# A minibinder on the strand edge of a CAP domain

A histidine in a surface loop of the CAP domain-containing protein from *Mucilaginibacter celer* overlooks the site studied here. The first strand of a 66-residue minibinder ran past it, pairing backbone to backbone with a target strand, while the binder's second strand and helix made contacts alongside. All structures and changes in binding were computed, and none was measured experimentally.

Target: MYRPFLPKKGDTPHVLVIGVNNVRHLKQTDQAAFIESTLKLVNKVRANGCSCGVFELPPASPFTWNDTLYNAALAHANDMLKQGYFSHTSKDGRKAADRIRQAGYTQVGFKTFTVGENIAEGQDGLKEVIADWFKSEGHCKNLMNPKFLELGLAQAGGYWVMEFGGRTIFSRTEQEQIKNGELKIEEK

Starting binder: RRQHQRFFYRRRNLDGSVAVEIELEAEEDEEGNIRRLTLRISGDPTSEEYEEALRFYERLKKKLKR

The two are predicted to dock like this:
Amino acid sequence: MYRPFLPKKGDTPHVLVIGVNNVRHLKQTDQAAFIESTLKLVNKVRANGCSCGVFELPPASPFTWNDTLYNAALAHANDMLKQGYFSHTSKDGRKAADRIRQAGYTQVGFKTFTVGENIAEGQDGLKEVIADWFKSEGHCKNLMNPKFLELGLAQAGGYWVMEFGGRTIFSRTEQEQIKNGELKIEEK
Amino acid sequence: RRQHQRFFYRRRNLDGSVAVEIELEAEEDEEGNIRRLTLRISGDPTSEEYEEALRFYERLKKKLKR
């Protein structure tokens, strides 16, 4: 049985979704606060460096928010909630990288494509889920990975999904070789 | 309380073909032990790409329940 998602006083932002076109109108300020809090919590640690278990990870550049990664995260969190499962693999067989690419975060025009996903179930709030991920060596490594430049984080019910992304371009020399017809890029 | 982690990396050659893919997935139980751990490497990784992936896998493997 599906129930409308209603805001809770004093908790992480919730979005009432009636239709795609209404989401921005109803919860824009709550979403802005959620984005700000997420980036603040994570970027404080990235600025200082962190021990992820036995890994001593140096400071990394701050994350920026990416709406496409957020949309992928929200879709997966909602799907896990609606269908009652907890996995990086959707019931239709799509993996995190597939969902991210299908949301529009692709390698087109880039040399490298790095994505990651942290999922969690049962944490009561933003501070708790971020803290728990930093305590886990694997999740912490995603959060501190210098290959990731942007993120999106979504919650649906008790499910949390953070999508990470980073893409690098070909060098100036490589770009010039392509421009001059000396080399070609084939895209998938 | 459960949490799972996944990492995927792809590098392309200048001609657009795939040079390397690396994928790692770890599922934790409520106690933080690794219940399932997979690493896939395909293509021609650099020594740095290979060593980084393997080092991470081997450390997580120590948390894998027999």
């Amino acid at each position: 049985m599906y129930r409308p998602f209603l805001p809770k006083k004093g908790d992480t932002p919730h979005v009432l979704v009636i239709g795609v076109n209404n989401v921005r109108h109803l919860k824009q300020t709550d979403q802005a606060a959620f984005i700000e809090s997420t980036l603040k919590l994570v970027n404080k640690v990235r600025a200082n460096g962190c021990s992820c278990g036995v890994f001593e990870l140096p400071p990394a550049s701050p994350f920026t928010w990416n709406d496409t990664l957020y949309n992928a995260a929200l879709a997966h969190a909602n799907d896990m909630l609606k269908q009652g499962y907890f996995s990086h693999t959707s019931k239709d067989g799509r993996k995190a990288a597939d969902r991210i690419r299908q949301a529009g975060y692709t390698q087109v025009g880039f040399k490298t494509f790095t994505v990651g996903e942290n999922i969690a179930e049962g944490q009561d709030g933003l501070k708790e889920v971020i803290a728990d991920w930093f305590k886990s060596e694997g999740h912490c490594k995603n959060l501190m990975n210098p290959k990731f430049l942007e993120l999106g984080l979504a919650q649906a019910g008790g499910y949390w999904v953070m999508e990470f992304g980073g893409r690098t371009i070909f060098s100036r020399t490589e770009q010039e070789q392509i421009k001059n017809g000396e080399l070609k890029i084939e895209e998938k | 309380r459960r949490q799972h982690q996944r990492f995927f990396y792809r590098r392309r050659n200048l001609d657009g073909s795939v040079a390397v893919e690396i994928e790692l997935e770890a599922e934790e139980d409520e106690e933080g032990n690794i219940r399932r751990l997979t690493l896939r490497i395909s293509g021609d990784p650099t020594s740095e790409e290979y060593e980084e992936a393997l080092r991470f896998y081997e450390r997580l493997k120590k948390k894998l329940k027999r």

Each variant was made from the running best, initially the starting binder, and compared with it.

## The paired strand and its neighbor

E23G removed a glutamate from the binder's second strand that only grazed target K95. Predicted affinity was far lower, and no reliable binding pose emerged. So faint a contact hardly explains this; glycine, which favors flexibility over strand structure, may have weakened the binder's fold.

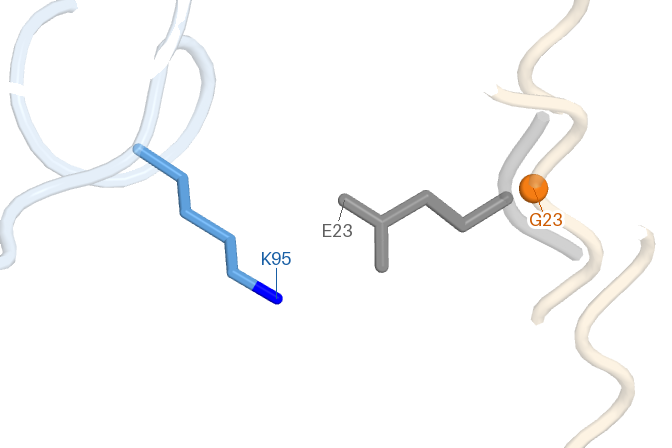
E23G near target K95, with the variant laid onto the earlier pose (old side chain gray, new one orange, target residues blue). Only one of the repeated predictions is pictured each time, with dashes for its possible hydrogen bonds; the discussion ignores those that don't recur across predictions.

R12M replaced an arginine at the far end of the first strand that lay against target Q107, hydrogen-bonded to it, and paired with the backbone of target K111. The calculation favored the edit, and it entered the running best. Methionine kept the packing and pairing without the bond to Q107. A neutral side chain may be more comfortable near the target's positive K111.

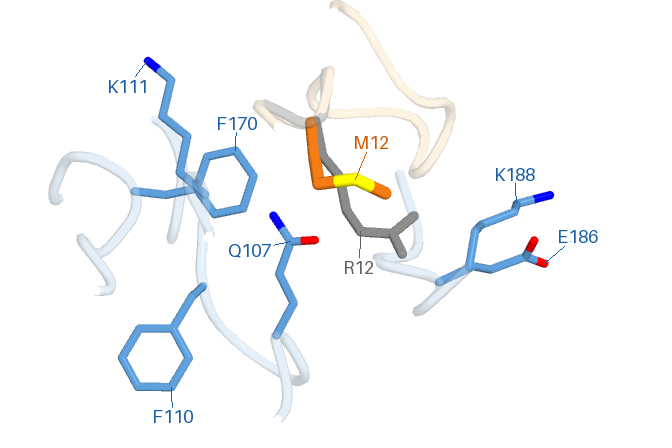
R12M with target Q107, F110, K111 and F170.

Q5F changed a first-strand glutamine that rested on target G138 and H139 and hydrogen-bonded to target N142. The modelled interface improved greatly, and the edit was carried forward. Phenylalanine gave up the N142 bond but covered the same pair of residues. Glycine leaves a helix surface exposed, and a hydrophobic ring probably suited that surface better than an amide.

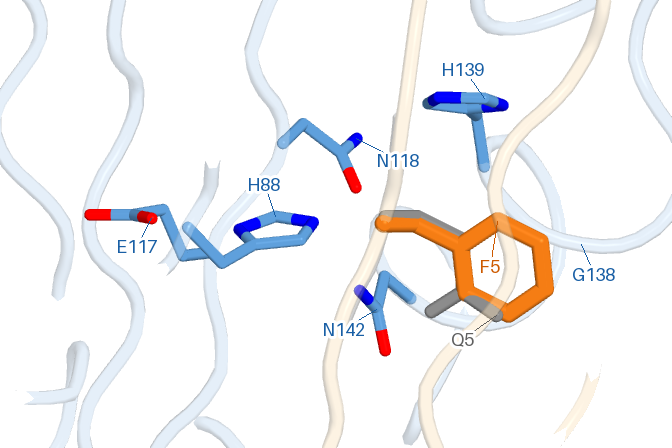
Q5F with target H88, G138, H139 and N142.

## The surface around target G138

F5S and F56L together replaced that ring and one on the binder's helix that touched target F55, G138 and K141. The pair was expected to reduce affinity and was dropped. Neither smaller side chain reached G138, suggesting a loss of nonpolar cover, although this variant could not apportion the blame.

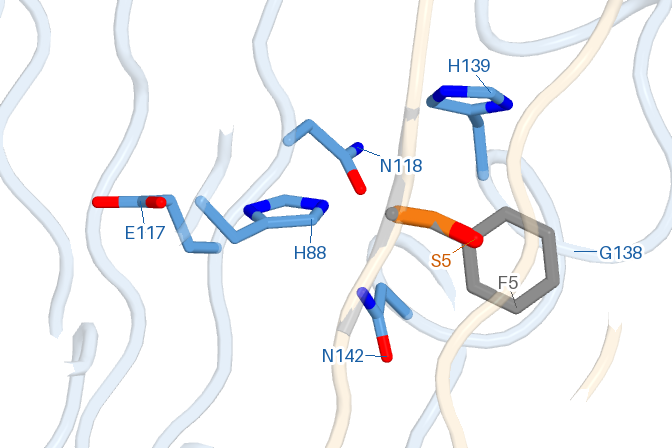
F5S with target H88, G138, H139 and N142.

F56Q, made alone, put a polar side chain in place of the helix ring lying on target F55, G138 and K141. It was predicted to be damaging and was not kept. Of those partners, glutamine retained only K141, so the ring's value probably lay in covering F55 and G138.

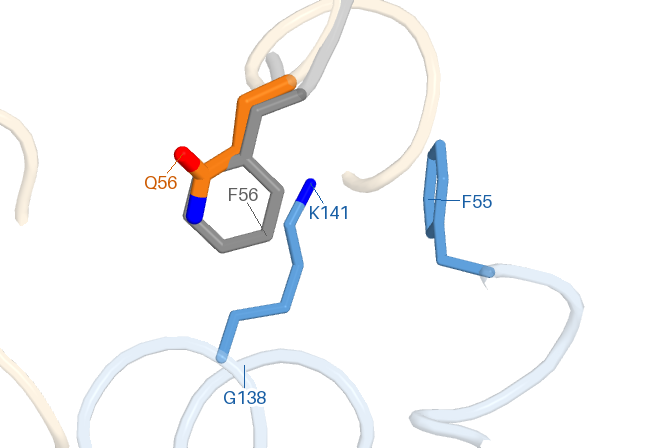
F56Q with target F55, G138 and K141.

## Along the first strand and the helix

R2K and F7V came together. Binder R2 had touched target F86 and formed a salt bridge with E121, while binder F7 lay on target T114 and F148. Predicted affinity was essentially unchanged, so the running best stood. Lysine lost the salt bridge but kept the backbone pairing, and valine only brushed its surroundings. Neither lost contact appeared essential.

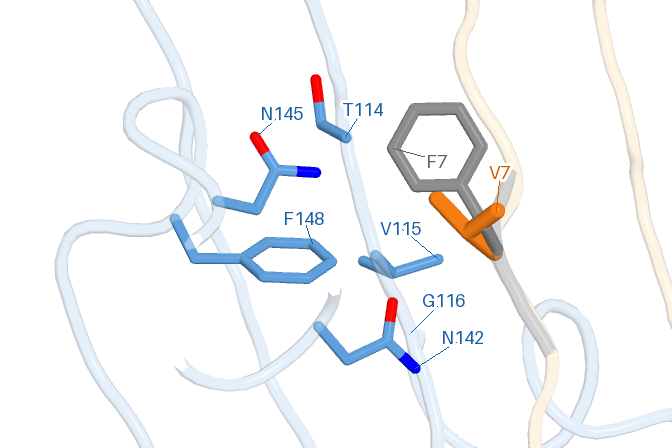
F7V with target T114, V115, N142 and F148.

R10K and E52N altered an arginine that touched target Q107 near the like-charged R101, and a helix glutamate salt-bridged to target K147. The combination was predicted to be tolerated, without a gain, and was left aside. Lysine preserved the charge and the pairing with target F113, while asparagine made no lasting contact. An exposed salt bridge, competing with water, may have contributed little.

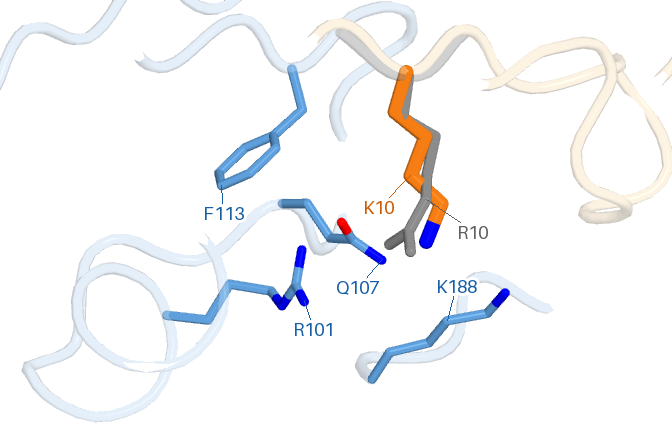
R10K with target R101, Q107 and F113.

R55K and L60M changed helix residues that respectively rested on target F55 and skimmed target E137. The calculation was indifferent, and neither was retained. Lysine still met F55 and methionine settled against E137, apparently too peripheral a contact to matter.

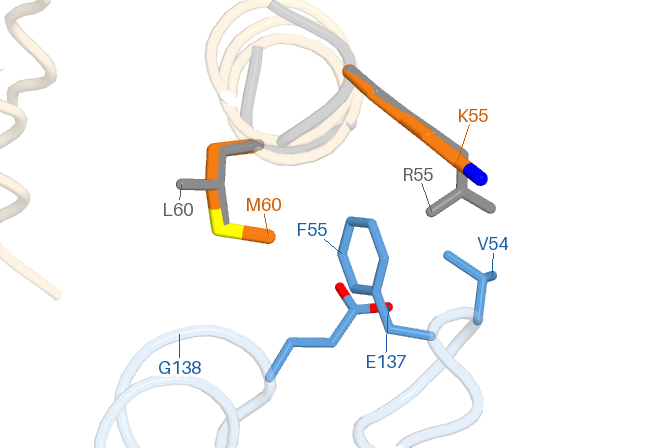
R55K and L60M with target V54, F55, E137 and G138.

R59Y replaced a helix arginine that lay along target V54 and F55 and formed a salt bridge with E137. The modelled interface neither improved nor deteriorated, so arginine stayed. Tyrosine touched the same residues and hydrogen-bonded to E137, plausibly an even exchange.

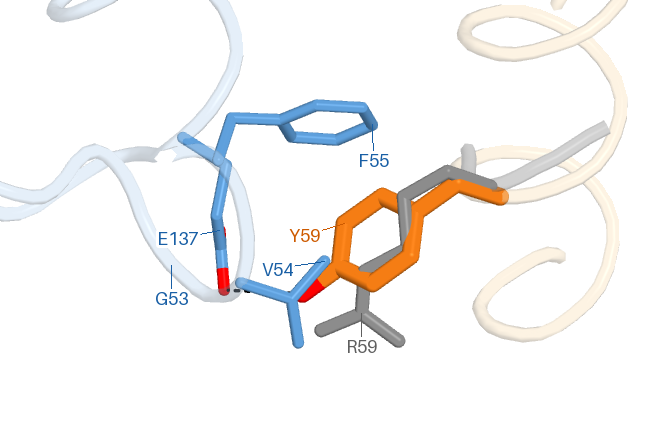
R59Y with target V54, F55 and E137.

R11D reversed the charge of a first-strand residue resting on target K111 and T112. It was strongly disfavored by the calculation and discarded. Aspartate actually gained a salt bridge with K111, although the bridge from binder E52 to target K147 disappeared. These contacts did not explain so large a loss; aspartate's poor fit to β-strands is one possible cause.

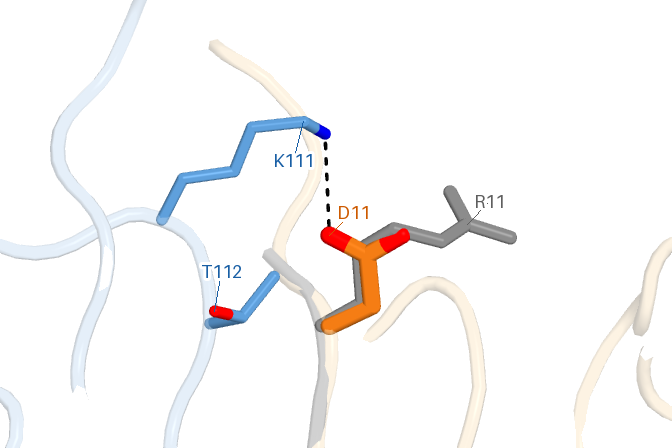
R11D with target K111 and T112.

## The stretch beside target H88

F5S was then tested alone, removing the ring from target G138 and H139. Predicted affinity was lower, and phenylalanine remained. Serine touched H139 but not G138, and added backbone hydrogen bonding did not compensate. This edit therefore sufficed for a loss without F56L, probably because serine is small and polar.

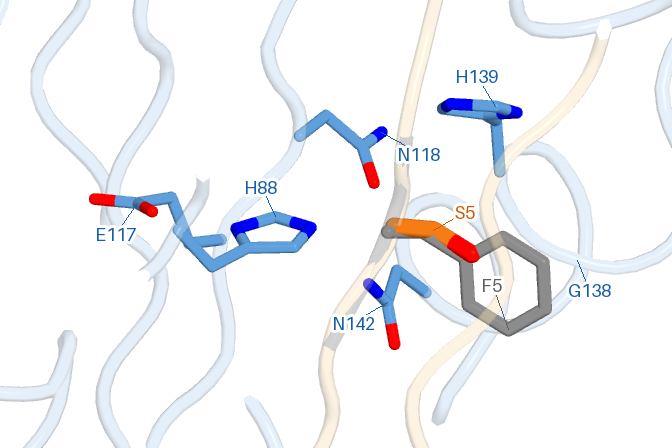
F5S with target H88, G138, H139 and N142.

R2D and F5Q placed an acid where arginine had bridged to target E121 and restored glutamine where the ring covered target G138 and H139. The modelled interface deteriorated sharply, no dependable pose was found, and the variant was rejected. Undoing Q5F was presumably costly, and repulsion between aspartate and E121 may have added to the damage.

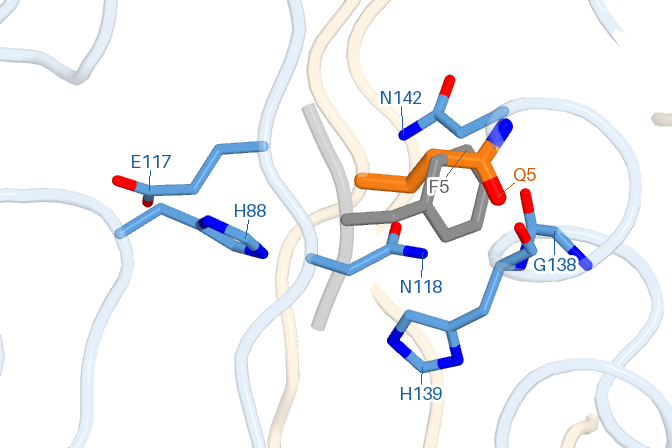
F5Q with target H88, G138, H139 and N142.

R6Y and F8Y edited neighbors on one face of the first strand. Binder R6 had touched target H88 and the like-charged K95, and binder F8 had rested on target A97, F113 and V115. The pair was expected to enhance affinity and joined the running best. Y6 kept the old partners and added packing with target A96, A97 and E117, whereas Y8 reproduced phenylalanine's contacts. Broader packing and relief of repulsion at position 6 offer a likely explanation, but neither edit was tested alone.

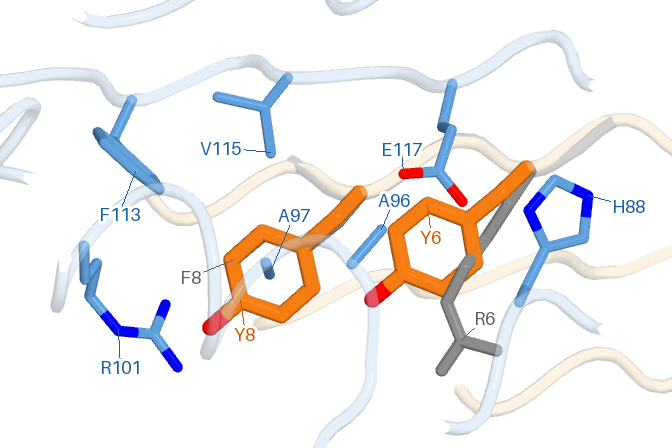
R6Y and F8Y with target H88, A96, A97, F113, V115 and E117.

## Side chains across both strands

M12Y put a ring in place of the methionine lying against target Q107. Predicted affinity held level, and methionine was kept. Tyrosine made the same contacts, consistent with a position that accepts neutral side chains of differing shape.

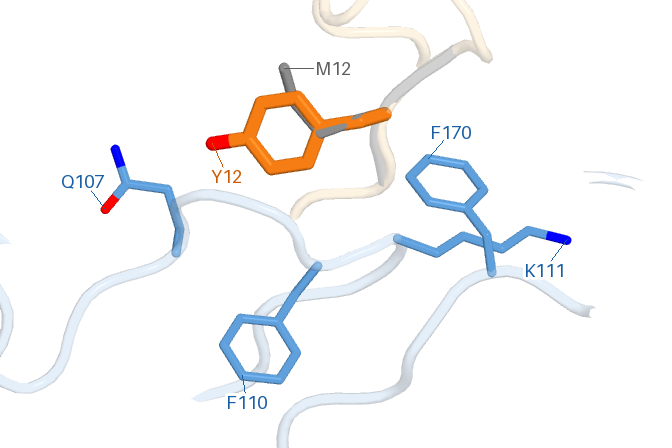
M12Y with target Q107, F110, K111 and F170.

F5L and Y8V exchanged rings for aliphatic side chains, the first over target G138 and H139, the second over target A97, F113 and V115. The calculation showed no clear preference, leaving the running best in place. Leucine preserved the contacts at position 5, suggesting that hydrophobic bulk mattered more there than aromaticity. Valine packed only against A97 but maintained the backbone pairing with V115.

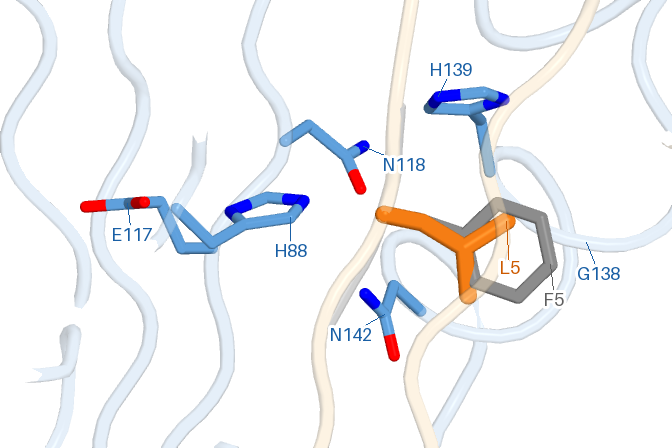
F5L with target H88, G138, H139 and N142.

E25N neutralized a second-strand glutamate that touched target H88 and formed a salt bridge with K95. The edit was predicted to be neutral and was not adopted. Asparagine still met H88, and the lost bridge seemed dispensable.

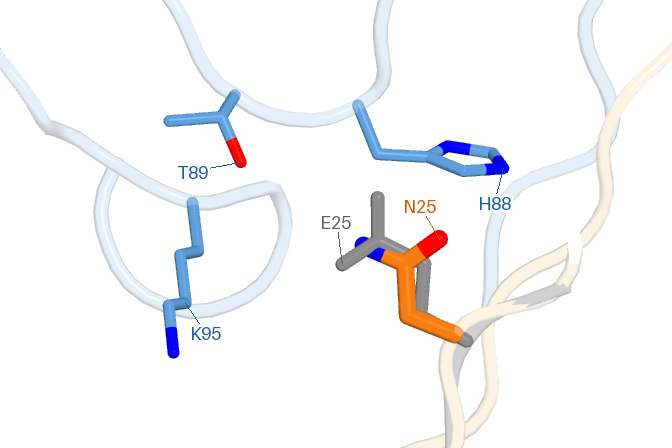
E25N with target H88, T89 and K95.

## The resulting interface

The best design overall carried R12M, Q5F, R6Y and F8Y. Its interface was modelled with confidence, and its predicted affinity was far higher than that of the starting binder.

Final binder: RRQHFYFYYRRMNLDGSVAVEIELEAEEDEEGNIRRLTLRISGDPTSEEYEEALRFYERLKKKLKR

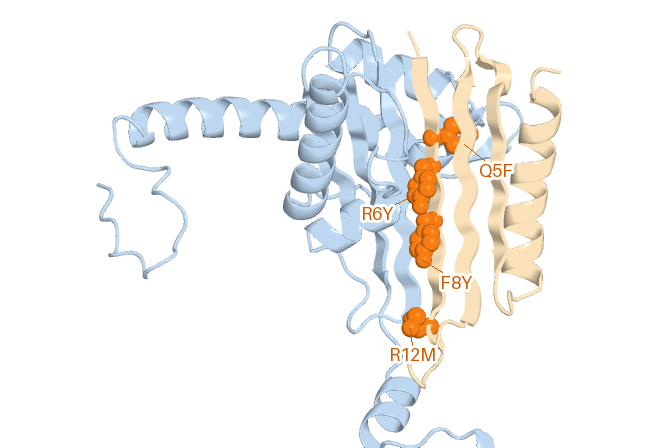
The final complex, with the target pale blue, the binder pale orange and side chains that differ from the start as orange spheres.

The predictions favored a binder strand paired along target K111 to E121, with a bulky hydrophobic residue at binder position 5, phenylalanine or apparently leucine, over target G138 and H139. They also favored phenylalanine at binder position 56 against target F55 and G138, a neutral methionine or tyrosine at 12, and tyrosines at 6 and 8, introduced as a pair. Binder positions 7 and 8 accepted valine in combined variants, and the salt bridges from positions 2, 25, 52 and 59 could be surrendered with little predicted effect. The calculation disfavored polar side chains at 5 and 56, glycine at 23, aspartate at 11 and, at least alongside glutamine at 5, aspartate at 2.